Mutational analysis of a minibinder against a GTP pyrophosphokinase

The target is a GTP pyrophosphokinase from Planctomycetaceae, and the sequence used here may represent one domain of it.

Target sequence: MDTLHSPVVENAIRVAAEAHKSQKRKSSGIPYIAHPMGVCLILVKAGFHEESILAAAALHDVVEDTALTFEDLEGTFSDEVLQYVREMTEEKETLEGAKRSWRDRKRDHIEVMQQASLGARAIELADKLHNLEAMLFDLQTEDRAEFWGHFGAPPEEIVQYYHSMIEAAGQSDERLVPLVKNCLSRLDELQKHMP

The binder is a helical protein of 92 residues.

Starting sequence: MTEEEREEEERRIMLFILRTFARFVRDLLREKRLKGGMTLEEGEKEFRKAAPRALRGLKDLMKDPGLYEELVSEAVEFFREFWKEEVAEDAQ

The site is mostly helical. In the starting design, binder helix 1 lies along a hydrophobic strip that includes target Ile13, Met37, Cys40, Leu41 and Val44. Helix 2 shares target Leu41 and reaches a more charged area around target Glu133 and Arg186. All structures and effects described here are computed rather than measured, each effect resting on the rating of a predicted interface.

Each design is compared with its parent, the best design up to that point. Residues belong to the binder unless identified as the target's.

1. With p.Thr20Tyr + p.Leu55Ile, predicted binding is essentially unchanged. Thr20 in helix 1 rests against target Glu10 and Ile13, and tyrosine keeps both contacts while adding a hydrogen bond to the glutamate. In helix 2, isoleucine meets target Leu41 as leucine does. Nearby, Phe21 trades target Ile13 and Pro36 for target Ala34, so lost packing may offset the new bond. The starting design remains the parent.

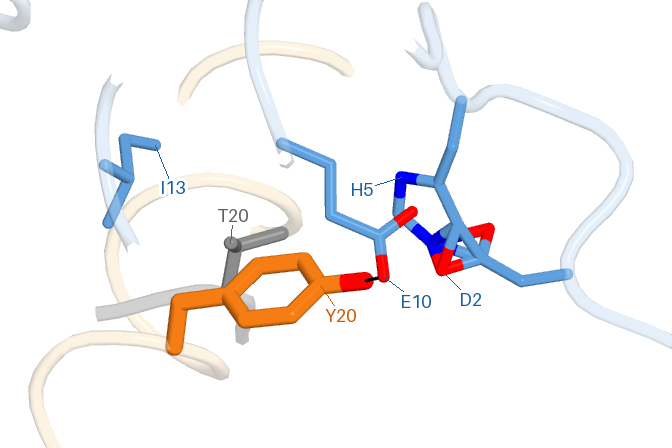
The p.Thr20Tyr mutation, with the old side chain in gray, the new one in orange and target Asp2, His5, Glu10 and Ile13 in blue. Here and below, any dashes link polar atoms that lie close in one sampled model; the text goes by what most predictions agree on, which may be fewer bonds.

2. The mutation p.Phe24Val is computed to be favorable. In helix 1, valine reaches the same target residues as the larger ring: Ile13, Arg14 and Ala17. Its neighbors, however, change partners. Asp27 gains a salt bridge to target Arg14 and Phe21 shifts onto target Ala34, while Arg23 loses its bridge to target Glu10 and approaches the like charge of target Arg14. The smaller side chain may let the helix settle more comfortably overall. This design becomes the parent.

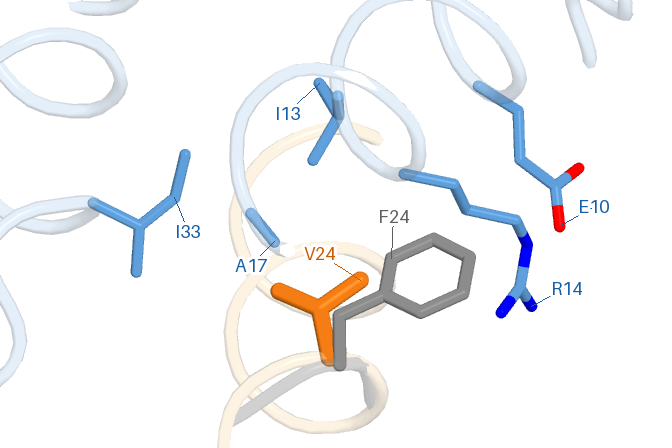
The p.Phe24Val mutation beside target Ile13, Arg14 and Ala17.

3. Predicted binding stays about the same with p.Glu74Ala. Glu74, in helix 3, only grazes target Met1, and alanine makes no lasting contact. The position seems too peripheral for its charge to matter, and the mutation is not kept.

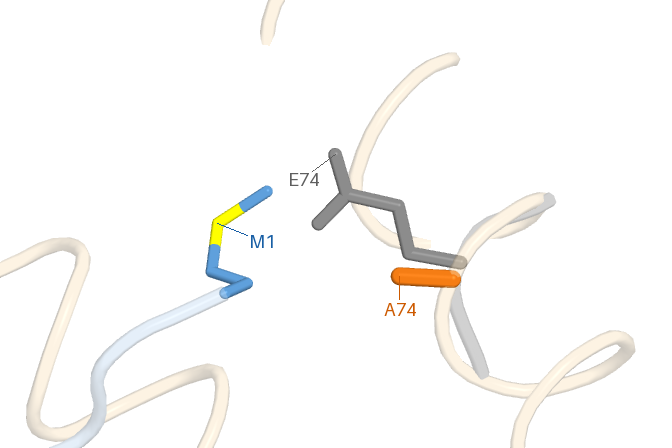
The p.Glu74Ala mutation with target Met1.

4. The mutation p.Glu46Ser is computed to be neutral. Neither glutamate nor serine holds a contact with the target from this part of helix 2, so shortening the side chain and removing its charge presumably costs the interface nothing. The parent is retained.

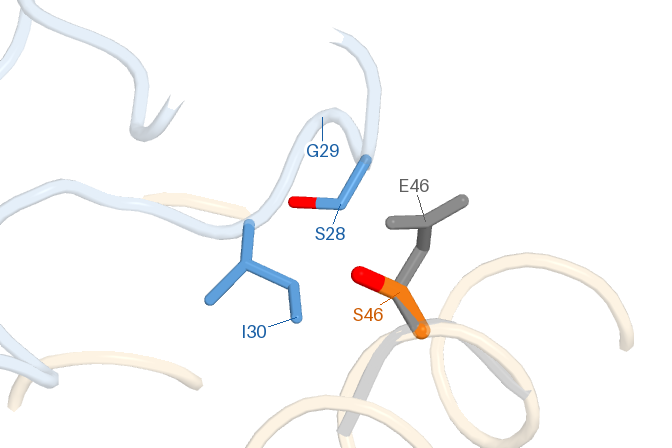
The p.Glu46Ser mutation with target Ser28, Gly29 and Ile30.

5. Introducing p.Met14Leu is expected neither to help nor to hurt. Met14 in helix 1 covers target Leu41 and Val44, and leucine covers the same pair. This nonpolar patch appears to accept either a flexible or a branched side chain of similar size. Methionine stays.

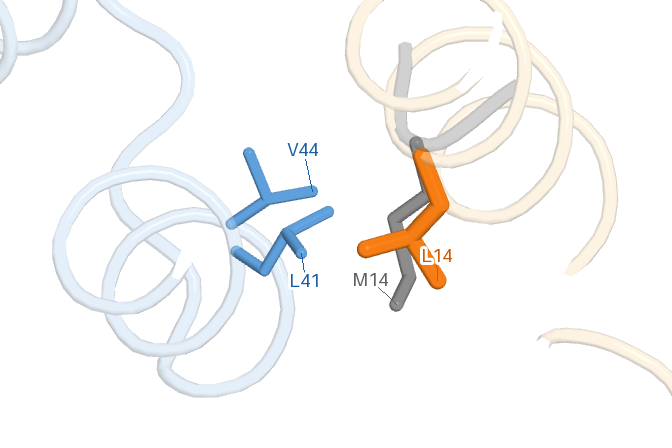
The p.Met14Leu mutation against target Leu41 and Val44.

6. The pair p.Arg12His + p.Thr20Trp leaves predicted binding about level. Both positions lie in helix 1. Arg12 only brushes the target's N-terminal loop, whereas histidine settles against target Leu4. Tryptophan keeps the contacts with target Glu10 and Ile13 and extends to target Arg14, but Val24 loses that arginine and Phe16 loses target His5. The added bulk seems mainly to redistribute packing, and neither mutation is carried forward.

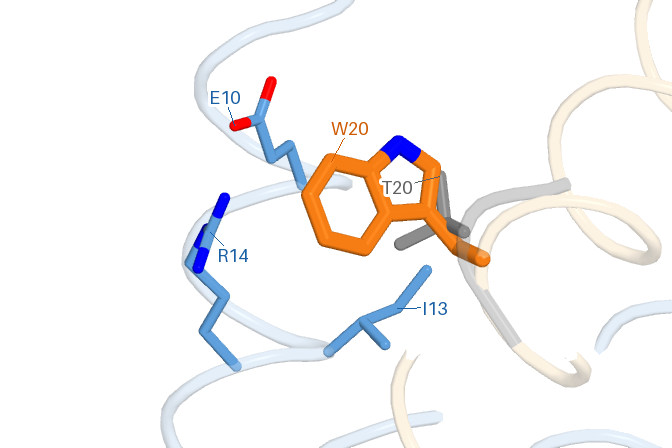
The p.Thr20Trp mutation with target Glu10, Ile13 and Arg14.

7. For p.Phe21Tyr + p.Leu28Ile, the computed effect is neutral. The parent's Phe21 lies on target Ile33, Ala34 and Met37, and tyrosine retains the last two. Farther along helix 1, residue 28 moves from target Lys21 to target Pro31. Both mutations conserve much of the side chain's character, which may explain why the pair is tolerated. The parent stands.

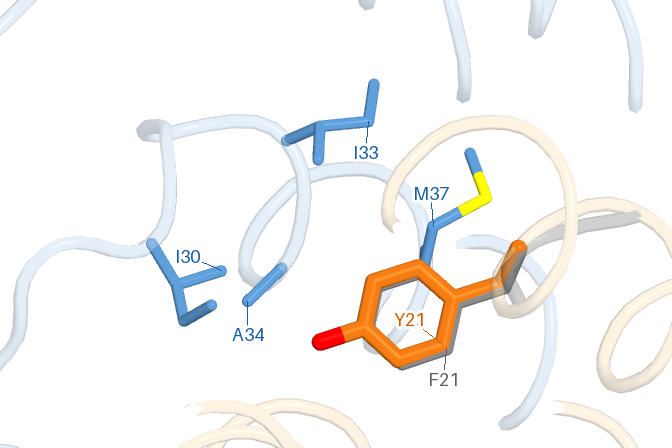
The p.Phe21Tyr mutation among target Ile30, Ile33, Ala34 and Met37.

8. Predicted binding is unchanged by p.Lys49Leu. Lysine and leucine alike make only glancing contact with target Ile30 from helix 2. A hydrophobic side chain generally pays off when it becomes buried, and this one probably buries too little. It is not adopted.

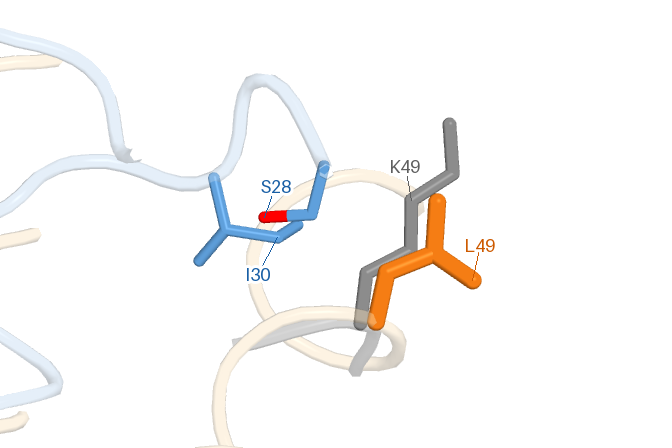
The p.Lys49Leu mutation near target Ser28 and Ile30.

9. The mutation p.Glu46Gln has no appreciable effect on predicted binding. Where glutamate makes no stable contact, glutamine skims the target loop at Gly29 and Ile30. Together with design 4, this suggests that the charge at position 46 matters little. Glu46 is kept.

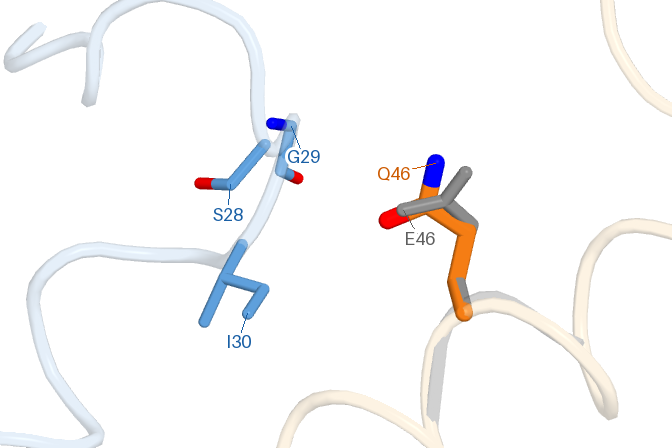
The p.Glu46Gln mutation beside target Ser28, Gly29 and Ile30.

10. With p.Ala54Tyr, predicted binding remains near that of the parent. Ala54 in helix 2 sits against target Ala34, and its backbone forms a hydrogen bond to target His130. Tyrosine touches these residues only lightly, along with target Gly38 and Leu41. The contacts do not explain why this loosening carries no penalty. The parent keeps alanine.

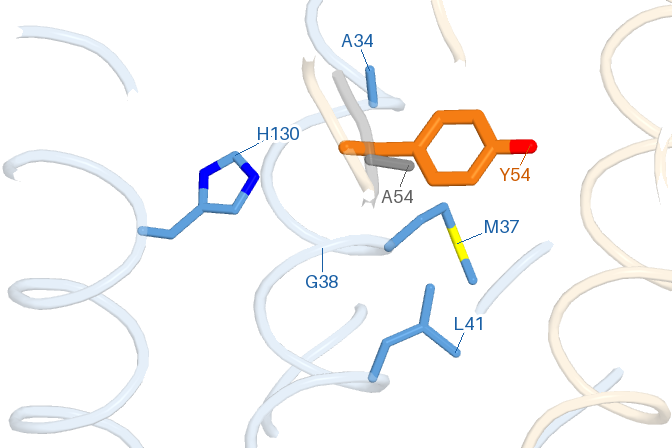
The p.Ala54Tyr mutation with target Ala34, Gly38, Leu41 and His130.

11. The mutation p.Ile17Val is computed to make little difference. Ile17 projects from helix 1 onto target Cys40 and Leu41, in the middle of the hydrophobic strip. Valine, one carbon smaller, loses the cysteine but holds the leucine, while Glu31 gains a salt bridge to target Lys21. The remaining packing appears sufficient, though the mutation is not retained.

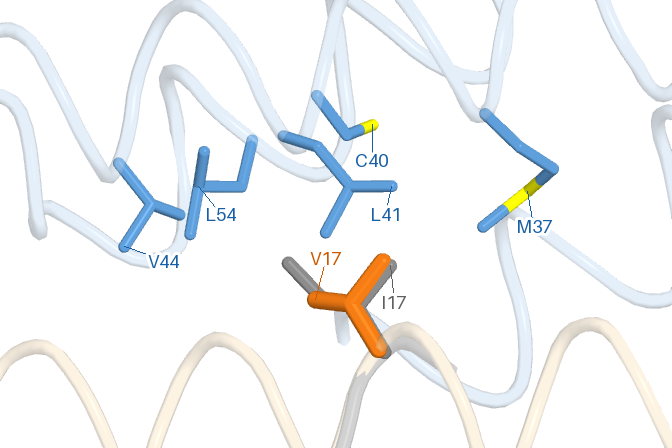
The p.Ile17Val mutation facing target Met37, Cys40, Leu41 and Val44.

12. The mutation p.Glu9Leu is predicted to boost binding. Glu9, early in helix 1, lies against target His49, and leucine keeps that contact while adding target Leu4. Arg12 also comes to rest on target Leu4, and Leu61 on target Leu129. A nonpolar side chain probably suits the leucine of the target's N-terminal loop better than a carboxylate does, extending the hydrophobic face of the helix. This design becomes the parent, carrying Leu9 and Val24.

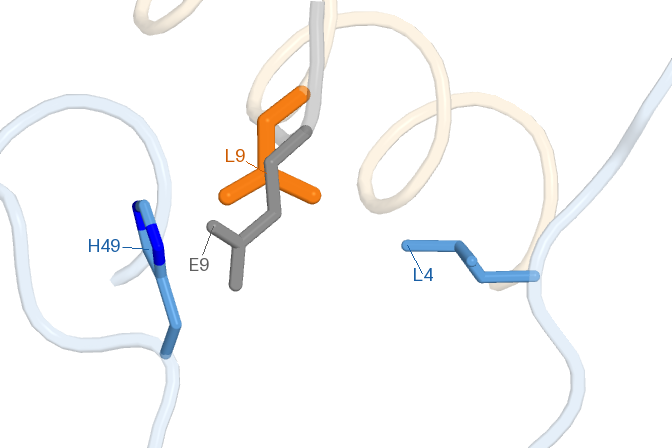
The p.Glu9Leu mutation with target Leu4 and His49.

13. Combining p.Glu10Gln + p.Leu58Ala leaves predicted binding essentially unchanged. In helix 1, Glu10 forms a salt bridge with target Lys45, which glutamine replaces with hydrogen bonds to that lysine and to the backbone of target Val44. In helix 2, Leu58 spans target Leu41, Ile42 and Lys45, whereas alanine reaches only the isoleucine. The mutations may each be neutral or may cancel, and the pair is set aside.

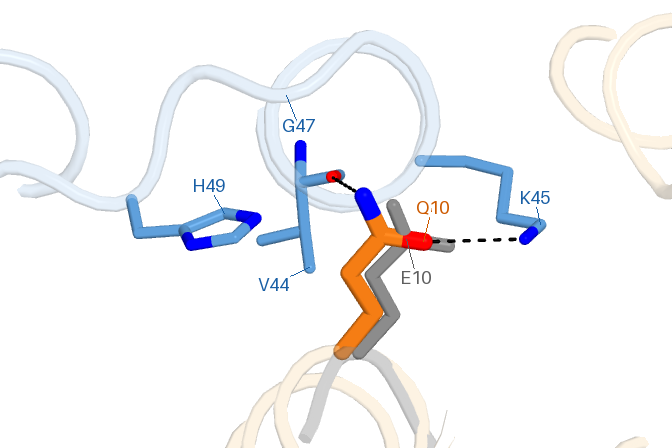
The p.Glu10Gln mutation near target Val44, Lys45 and His49.

14. Predicted binding is greatly reduced by p.Ile17Ala. The packing of isoleucine against target Cys40 and Leu41 gives way to faint contact with target Met37 and Leu41. Glu10, Val24 and Leu61 each lose a contact as well. Since valine is tolerated in design 11, the likely explanation is that alanine is too short to cover the hydrophobic strip and leaves a gap at its center. Ile17 is retained.

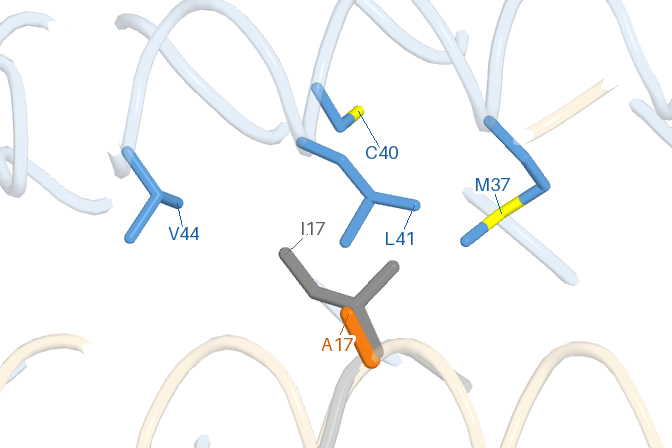
The p.Ile17Ala mutation facing target Met37, Cys40, Leu41 and Val44.

15. The pair p.Phe21His + p.Arg23Ala is computed to be strongly unfavorable. Phe21 covers target Ile33, Ala34 and Met37, but the more polar histidine leaves this patch and merely grazes target Pro31. Alanine at position 23 removes a positive charge near target Arg14 and makes no lasting contact. Relieving that repulsion would not ordinarily hurt, so lost aromatic packing is the more plausible cause, although the mutations are not tested separately. Neither is kept.

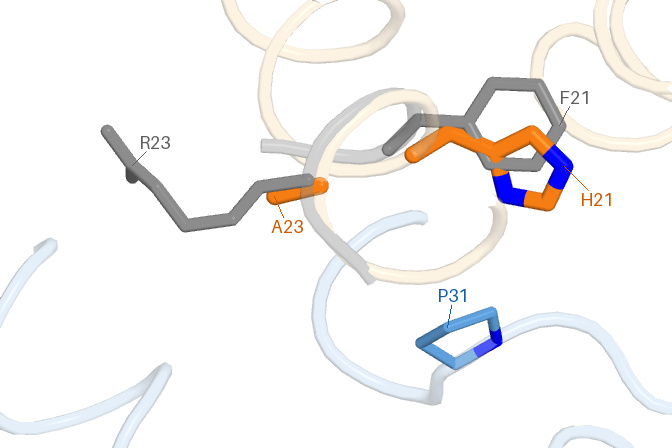
The p.Phe21His + p.Arg23Ala mutations with target Pro31, the old binder superimposed on the new pose.

16. Together, p.Phe16Ile + p.Leu58Tyr are expected to hurt binding. Phe16 in helix 1 lies across target His5, Ser6, Val9 and Glu10, and isoleucine gives up the valine while gaining target Leu4. Tyrosine at position 58 keeps target Leu41 and Lys45 but loses target Ile42, which both leucine and alanine reach. Either loss could reflect a poorer fit to a nonpolar surface, and their shares cannot be separated. The parent stands.

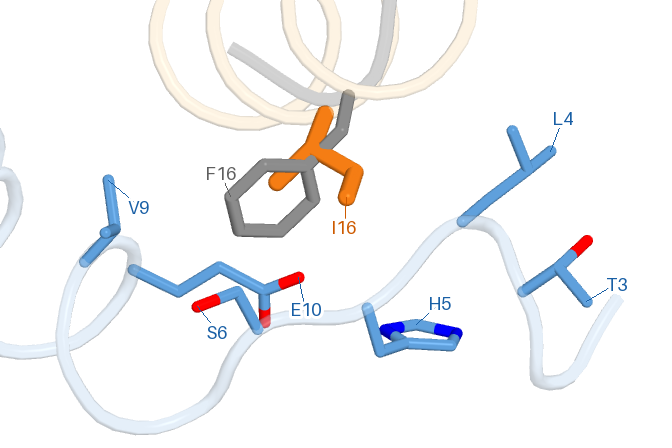
The p.Phe16Ile mutation with target Leu4, His5, Ser6, Val9 and Glu10.

17. With p.Leu58Ala + p.Asp60Leu, predicted binding is improved. Asp60 in helix 2 forms a salt bridge with target Arg186 but also lies close to the negative charge of target Glu133. Leucine removes both interactions and instead packs against these two side chains and target Leu129. Ala58 keeps target Leu41 and Ile42 while releasing target Lys45, and new salt bridges join Glu7 to that lysine and Arg53 to target Asp138. Because p.Leu58Ala also occurs in the neutral design 13, replacing repulsion with packing at position 60 is an attractive explanation, but neither mutation is examined alone. Both pass into the new parent.

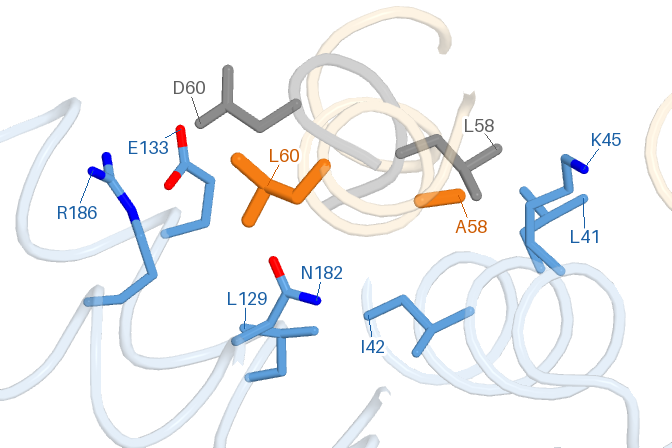
The p.Leu58Ala + p.Asp60Leu mutations with target Leu41, Ile42, Lys45, Leu129, Glu133 and Arg186.

18. The combination p.Glu46Tyr + p.Leu55Tyr is predicted to diminish binding. Residue 46 goes from brushing target Gly29 to resting on target Pro31, and residue 55 stays against target Leu41. Elsewhere, Glu7 loses its salt bridge to target Lys45, and Ala54 its backbone hydrogen bond to target His130. Two bulky rings may shift the seating of helix 2, but the explanation is incomplete, since design 10 gives up the same hydrogen bond without penalty. The parent is retained.

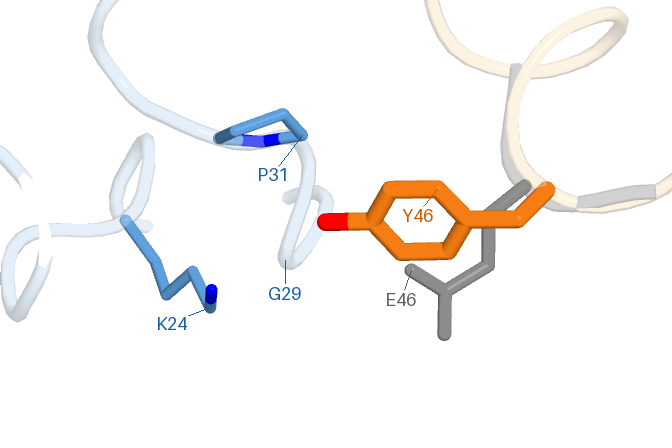
The p.Glu46Tyr mutation near target Lys24, Gly29 and Pro31.

The best design overall is design 17, which carries p.Glu9Leu + p.Phe24Val + p.Leu58Ala + p.Asp60Leu. Its predicted binding is greatly improved over the start, and its interface is modelled with confidence.

Final sequence: MTEEEREELERRIMLFILRTFARVVRDLLREKRLKGGMTLEEGEKEFRKAAPRALRGAKLLMKDPGLYEELVSEAVEFFREFWKEEVAEDAQ

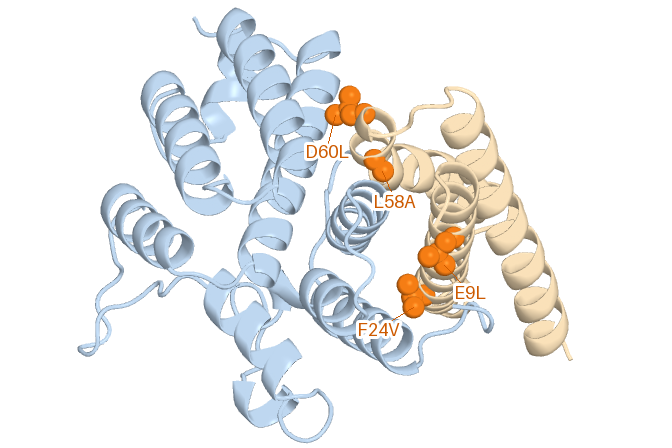
The final complex, with the target in pale blue, the binder in pale orange and the side chains that differ from the start as orange spheres.

Against this target, the predictions favor a continuous hydrophobic face on helix 1, built on Ile13, Met14, Phe16, Ile17, Leu18 and Phe21. Position 17 calls for a side chain large enough to reach target Leu41, either isoleucine or valine. Position 21 appears to suit phenylalanine or tyrosine over target Ala34 and Met37. Toward the ends of this face, valine is preferred to phenylalanine at 24 and leucine to glutamate at 9, although Leu9 is not among the steady contacts of the final model.

On helix 2, Leu55 and Leu61 supply nonpolar packing, and the favored combination is a small residue at 58 with leucine at 60, beside target Leu129 and Glu133. Salt bridges border the interface, from Glu7 and Glu10 to target Lys45, Asp27 to target Arg14, and Arg53 to target Asp138. Simply removing the charge at 46, 49 or 74 offers little. The predictions argue most clearly against alanine at 17 and, on the evidence of paired mutations only, against histidine at 21 with alanine at 23, isoleucine at 16 with tyrosine at 58, and tyrosines at both 46 and 55.